Scientist: The target is a type I restriction modification DNA specificity domain-containing protein from Actinomycetes, possibly just one domain of it: MPRGGGQRLKLGDPNYFSIRLGKRVLDKDLAPSGSVPVYSANVTEPFGYLDKTLFEDFSMPSVLWGIDGDWMVNYLPADIPFYPTDHCGVLRSNSDLVNPRYLAHVLEVAGSQARFSRTYRASTDRIAGLTIQIPPANEQNKAIAQVIELEKQISELENHLEELSTKRSKIIQEFLG

The starting minibinder is: LMHHFMKFYRATKKDFADLLDLADALGDKKYKKEVKETQKEWDKALKKIGKKVTKMWKLGLKMVQ

Structure prediction before any mutation:
Amino acid sequence: MPRGGGQRLKLGDPNYFSIRLGKRVLDKDLAPSGSVPVYSANVTEPFGYLDKTLFEDFSMPSVLWGIDGDWMVNYLPADIPFYPTDHCGVLRSNSDLVNPRYLAHVLEVAGSQARFSRTYRASTDRIAGLTIQIPPANEQNKAIAQVIELEKQISELENHLEELSTKRSKIIQEFLG
Amino acid sequence: LMHHFMKFYRATKKDFADLLDLADALGDKKYKKEVKETQKEWDKALKKIGKKVTKMWKLGLKMVQ
Repeated sequence: MPRGGGQRLKLGDPNYFSIRLGKRVLDKDLAPSGSVPVYSANVTEPFGYLDKTLFEDFSMPSVLWGIDGDWMVNYLPADIPFYPTDHCGVLRSNSDLVNPRYLAHVLEVAGSQARFSRTYRASTDRIAGLTIQIPPANEQNKAIAQVIELEKQISELENHLEELSTKRSKIIQEFLG
Repeated sequence: LMHHFMKFYRATKKDFADLLDLADALGDKKYKKEVKETQKEWDKALKKIGKKVTKMWKLGLKMVQ
């Protein structure tokens, strides 16, 4: 446990959090590009695009999670419109007590511990029942700084792996050519 | 968290094995060396990703307990 005070909150507590479910979108209505990305169960990348939104307020960050499939969480910064389908849940903080980036990471780990998966859906009711630790703001910020740095390092290593994959492809082409 | 690790592990294991088999069949020492060196760099990077994902997981465990 980190030093200092803090509290435990349920994600279903409307004094602190907002939980919403997206809305079904027909495949024929999706475009391969556009102004508003649509997110479905794979919240890590757009499912398609629309020229309209479901929500009217994007002045705050949002934490997206996939209702079904492999457990996935994505953080969307403020001022970026998006459209969640009925396979995408949206979690927002209603207070300054919880750093939204901290919220995204803790949701990802809490859902993994709850074993959300292709065979155990992350319904809004199940998300609402999760309890998380909310330490003082400075401890949240310290933890998130470490997470952000690790994500940066992972991204650099992933870029290196892509370069090695390209090198492998060139070796094959030169050999067969 | 685990999807970073598995994304690259599954995509390349077969490919390097196939390249080593081809190099052996053709007796090309330079090609075989280059494939082995590339595979070693790949395995090293993947191991580093795994360690960093584990550290992120441990940080998150404190947030849910």

Colleague: All the structures and binding outcomes here are computed predictions, not measurements.

Scientist: The first mutant is H3S/Q65N. Binder H3 has no lasting target contact, while Q65 makes backbone hydrogen bonds with target R8 and Q133. Does the modelled complex tighten or loosen?

Colleague: Neither, so the starting design remains the running best. S3 also stays clear of the target, and N65 keeps the same bonds, which probably depend little on side-chain length.

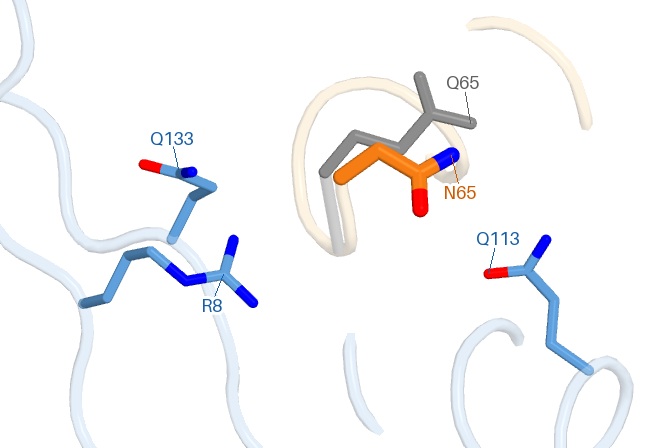
Q65N near target R8, Q113 and Q133, with the old side chain gray, the new one orange and target residues blue. Here and below, any dashes link polar atoms that lie close in one sampled model; the text goes by what most predictions agree on, which may be fewer bonds.

Scientist: Would you expect F8K/M56V to destabilise the complex? F8 lies against target E158, L161 and E162, and M56 against H105, L150 and E151.

Colleague: No, predicted stability is about the same. K8 only grazes E158, while V56 keeps L150 and a backbone bond to H105. Binder Y9 now reaches E158 and L161, perhaps compensating for the missing ring.

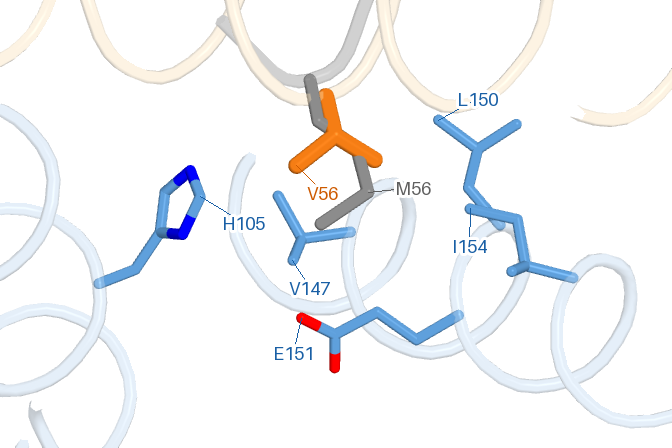
M56V near target H105, L150 and E151.

Scientist: Is K52G/M56Q favourable for binding? Besides replacing that methionine, it removes a lysine that covers target L150, Q153, I154 and L157 and hydrogen-bonds to Q153.

Colleague: It is predicted to be favourable and becomes the running best. G52 just brushes L150, and Q56 meets Q146 while keeping the H105 bond. The binder shifts, bringing its L1 onto target V147 and L150, though its L22 and Y31 leave F175. Losing the long lysine may permit this new seating, but the mutations aren't separated.

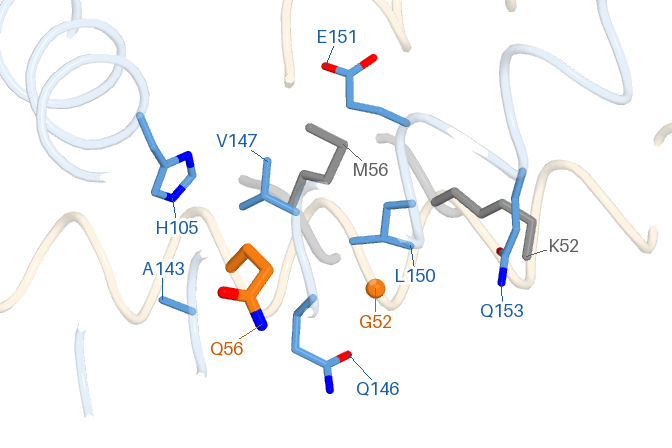
M56Q and K52G near target H105, Q146, L150 and Q153.

Scientist: What is the expected outcome of A45G/Q65Y relative to that running best? A45 grazes target L157, and Q65 has a backbone bond to R8.

Colleague: Binding is likely impaired. G45 still grazes L157, but Y65 loses the bond to R8. That loss could matter, as could glycine's tendency to weaken a helix.

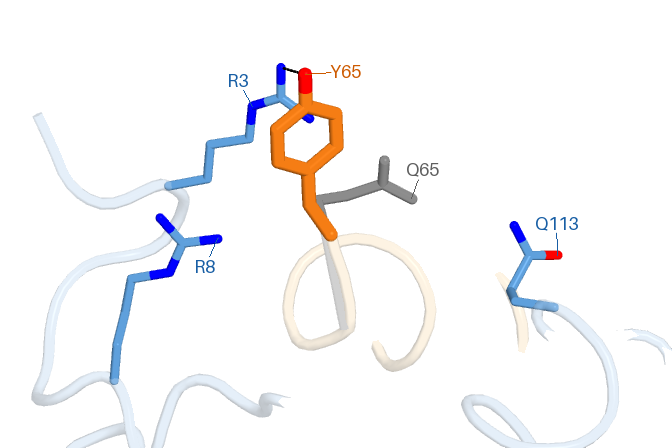
Q65Y near target R3, R8 and Q113.

Scientist: Does T38D/Q56N tighten or loosen the model? T38 hardly reaches target L164, and Q56 contacts H105 and Q146.

Colleague: The modelled complex is about as tight as before. D38 has no lasting contact, and N56 hydrogen-bonds to H105 and Q146. The shorter amide seems an adequate substitute, but the running best stays.

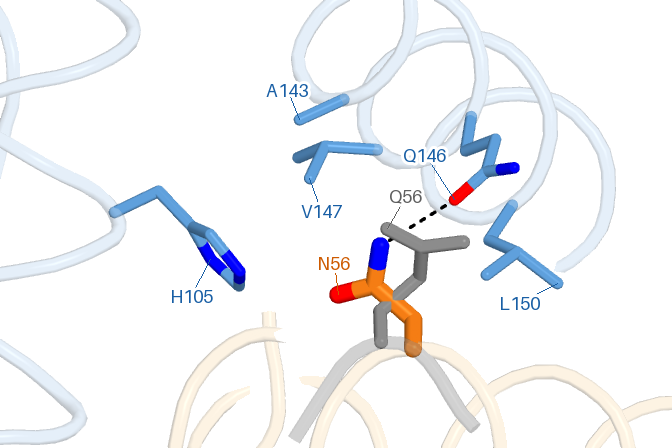
Q56N near target H105 and Q146.

Scientist: Would F16V/Q65E destabilise it? F16 rests on target L164, and Q65 has its backbone bond to R8.

Colleague: Yes, the complex is likely destabilised. E65 keeps that bond, but V16 no longer holds contact with the target. Lost hydrophobic packing is a plausible cause, though the added negative charge may contribute.

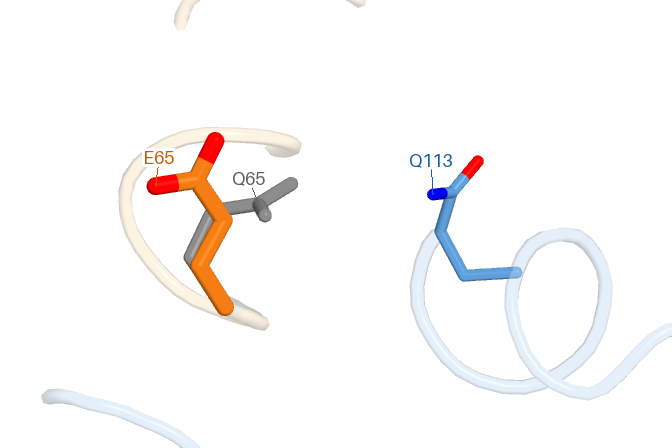
Q65E near target Q113.

Scientist: Is H4M/K62R favourable or unfavourable? H4 hydrogen-bonds to target E151 and E158 and touches I154, while K62 skims Q133.

Colleague: Unfavourable, in the prediction. R62 still skims Q133, and M4 touches E151 and I154 without hydrogen bonding. Methionine's side chain cannot donate to those glutamates, which may explain the decline.

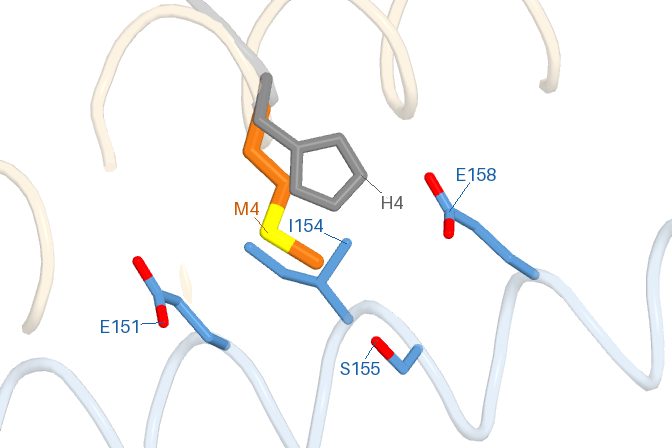
H4M near target E151, I154 and E158.

Scientist: How should L1I/F8H compare with the running best? L1 lies against target V147, L150 and E151, with a backbone bond to E108. F8 now covers I154, L157, E158 and L161.

Colleague: Predicted binding is much worse. I1 preserves the leucine's contacts, whereas H8 hydrogen-bonds to E158 but leaves L157 and L161. I suspect the polar ring is a poor cover for this largely hydrophobic patch.

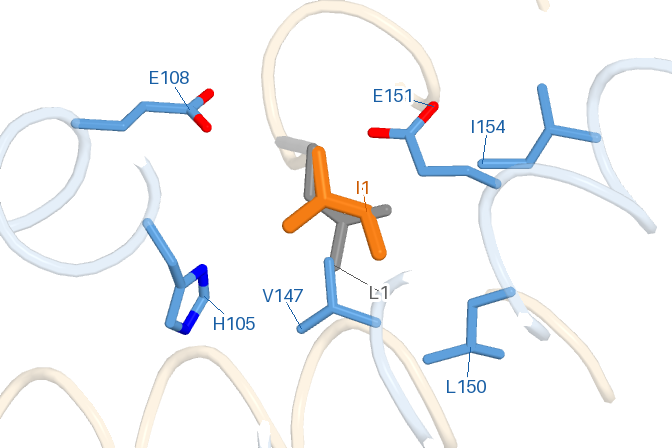
L1I near target E108, V147, L150 and E151.

Scientist: Does H4R/F8Y tighten or loosen the complex? It replaces the histidine between target E151 and E158, and the phenylalanine over I154, L157 and L161.

Colleague: It loosens the modelled complex. R4 forms a salt bridge with E158 and a hydrogen bond to S155, but loses E151. Y8 bonds to E158 and leaves both leucines. The new polar contacts apparently don't repay those losses.

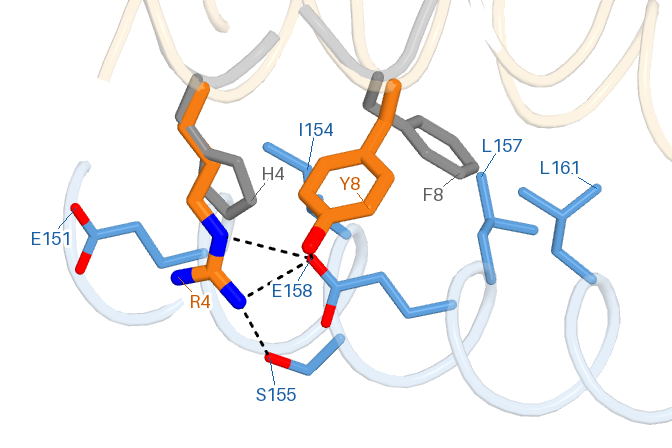
H4R and F8Y near target E151, I154, S155, L157 and E158.

Scientist: Would you expect L19R/W42F to be destabilising? L19 touches target R168, and W42 lies across L157, H160, L161 and L164.

Colleague: No, the complex is likely stabilised, and this becomes the running best. F42 covers the same residues with a smaller ring. R19 lies along L164 and R168 and hydrogen-bonds to S165 and the L164 backbone, despite R168's like charge. Either those bonds or a better ring fit could be responsible.

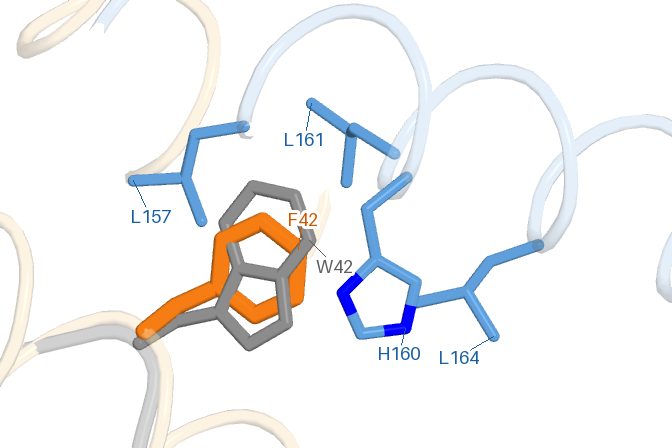
W42F near target L157, H160, L161 and L164.

Scientist: Is F5I/F8H favourable? Both phenylalanines contact target I154, and F8 also reaches L157 and E158.

Colleague: It is predicted to be strongly unfavourable. I5 keeps I154, but H8 retains only E158, with a hydrogen bond. Both mutants carrying F8H fall sharply, which suggests this seating needs hydrophobic cover there. F8K was tolerated, but before the binder shifted.

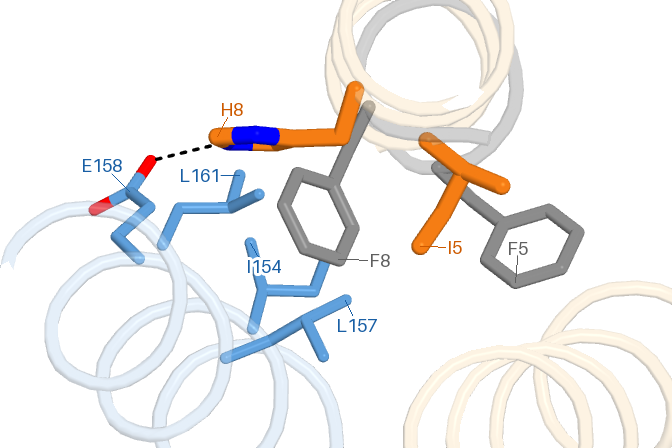
F8H and F5I near target I154, L157, E158 and L161.

Scientist: What do you expect from A45M/M63P? A45 touches target L157. M63 rests against Q133 and P135, with a backbone-to-backbone hydrogen bond to Q133.

Colleague: Likely weaker binding than the running best. M45 still touches L157, but P63 loses the bond and only brushes Q133, and binder V64 leaves target V109 and A110. Proline has no backbone NH and restricts the chain, so it may dislodge the tail.

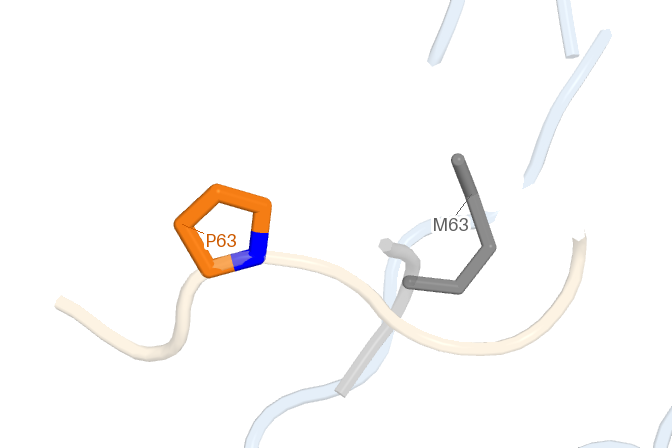
M63P, with the old binder overlaid on the new pose and no target residue close enough to draw.

Scientist: Does D28E/T38E tighten or loosen things? D28 sits in a loop without lasting target contact, and T38 grazes target L164.

Colleague: Neither, according to the model. E28 remains uninvolved, while E38 touches L164 and hydrogen-bonds to H160. With aspartate also tolerated, position 38 seems to contribute little.

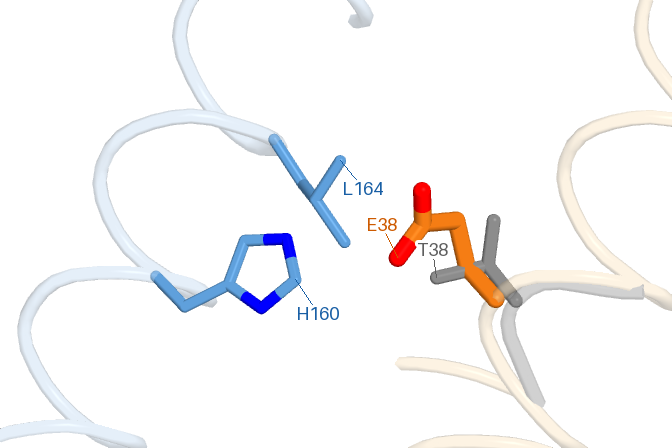
T38E near target H160 and L164.

Scientist: Would D15N/Y31H destabilise the complex? D15 touches target L161 and forms a salt bridge with R168, and Y31 rests on I171.

Colleague: No, stability likely stays about the same. N15 keeps L161 and trades the salt bridge for a hydrogen bond to S165, while H31 scarcely reaches I171. The salt bridge appears replaceable.

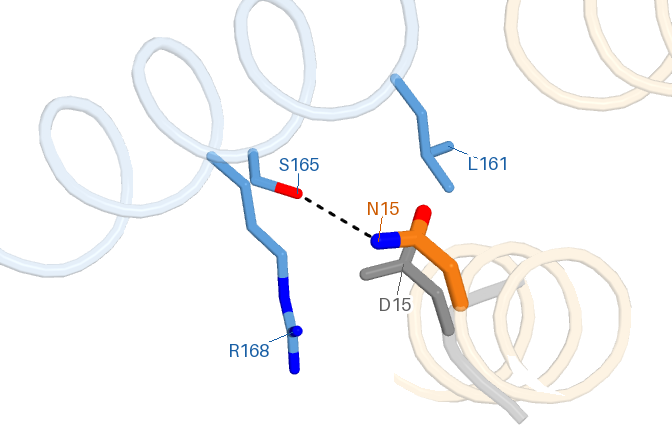
D15N near target L161, S165 and R168.

Scientist: Is L1V/R19H favourable or unfavourable? L1 sits against target V147, L150 and E151, and R19 bonds to L164 and S165.

Colleague: It looks neutral in the prediction. V1 keeps that packing and the backbone bond to E108. H19 touches L164 and R168 without the arginine's hydrogen bonds, so those may not be essential.

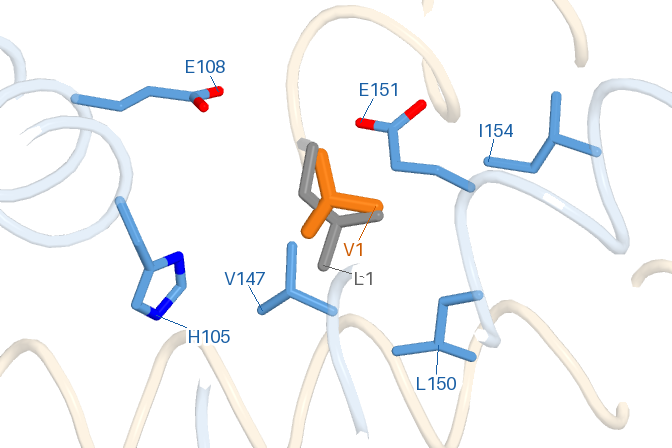
L1V near target E108, V147, L150 and E151.

Scientist: How should R19L/G52K compare with the running best? It restores the starting residues, replacing the arginine beside target L164 and S165 and the glycine that brushes L150.

Colleague: Binding is likely to be greatly impaired. K52 regains L150, Q153, I154 and L157, and L19 touches R168 and I172. The binder shifts, recovering its earlier F175 contacts but pulling its L1 off target E108, V147 and L150. Leucine at 19 was compatible with the improved seating, so the lysine is the likelier cause.

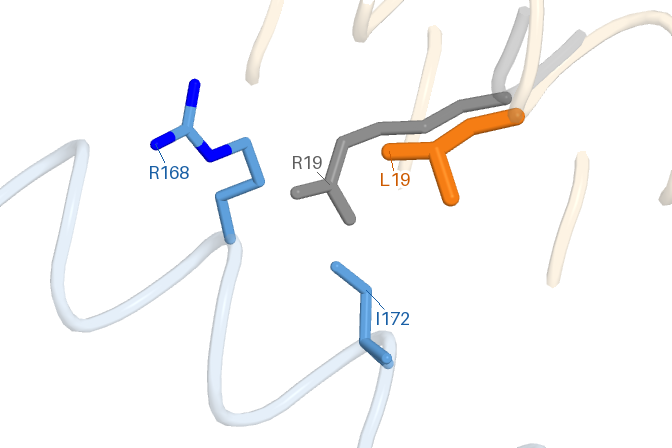
R19L near target R168 and I172, with the old binder overlaid on the new pose.

Scientist: Does L1Y/F16A tighten or loosen the complex? L1 contacts target E108, V147, L150 and E151, and F16 now rests on L161.

Colleague: It loosens the modelled complex greatly. Y1 picks up H105 but loses L150, A16 loses touch with the target, and binder R19 gives up its hydrogen bonds. Tyrosine may be too bulky, or position 16 may need its ring, as the F16V mutant also hints.

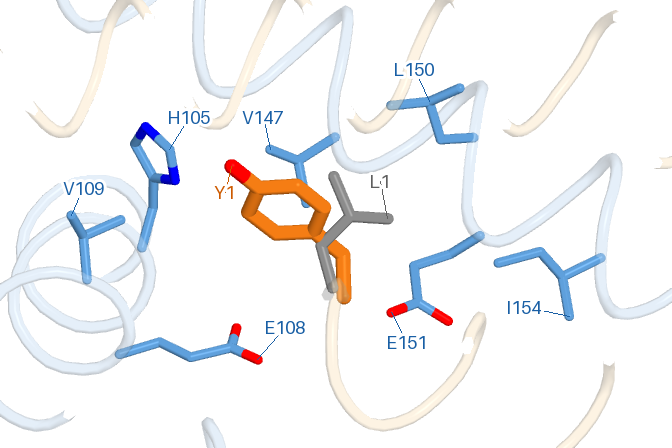
L1Y near target H105, V147, L150 and E151.

Scientist: Would R19Y/D28I be destabilising? R19 lies along target L164 and R168 and bonds to S165, while D28 makes no lasting contact.

Colleague: No, predicted stability is little changed. Y19 keeps the packing against L164 and R168, and I28 reaches F175, though binder D15 loses its salt bridge. Arginine, histidine and tyrosine all reach L164, which may matter more than charge.

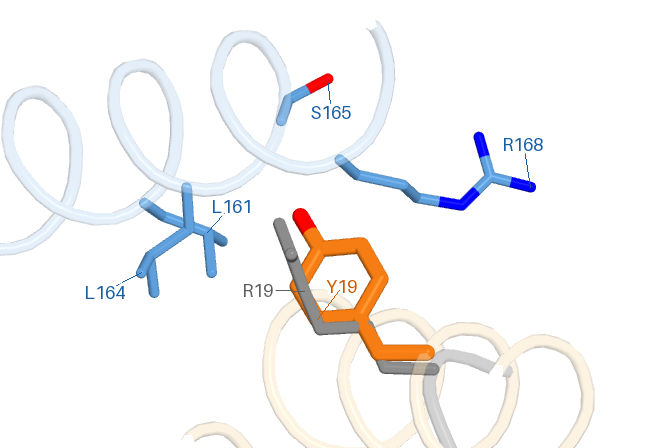
R19Y near target L164, S165 and R168.

Scientist: Which design comes out best overall?

Colleague: The one carrying K52G/M56Q and L19R/W42F. It is predicted to bind far better than the start, with a confidently modelled interface: LMHHFMKFYRATKKDFADRLDLADALGDKKYKKEVKETQKEFDKALKKIGKGVTKQWKLGLKMVQ

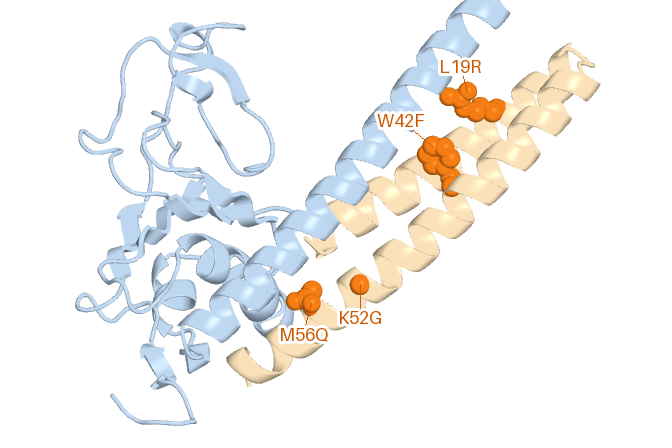
The final complex, with the target pale blue, the binder pale orange and side chains that differ from the start as orange spheres.

Scientist: So what does this target want from a binder?

Colleague: The predictions favour hydrophobic cover along the target helix bearing V147, L150, I154, L157, L161 and L164. That means leucine or valine at binder position 1, and phenylalanines at 5, 8, 16 and 42. They also favour histidine at 4 to bridge target E151 and E158, glycine at 52, and an amide side chain at 56 near target Q146. Position 19 accepts arginine, histidine or tyrosine. In the tail, binder M63 and Q65 supply backbone bonds to target Q133 and R8, while V64 covers V109 and A110.

Because mutations come in pairs, individual blame is an inference. Still, the predictions argue against polar rings at 8, small residues at 16, lysine at 52 and proline at 63, and less clearly against tyrosine at 1 or tyrosine or glutamate at 65. Above all, they discourage giving up hydrophobic packing for an extra hydrogen bond.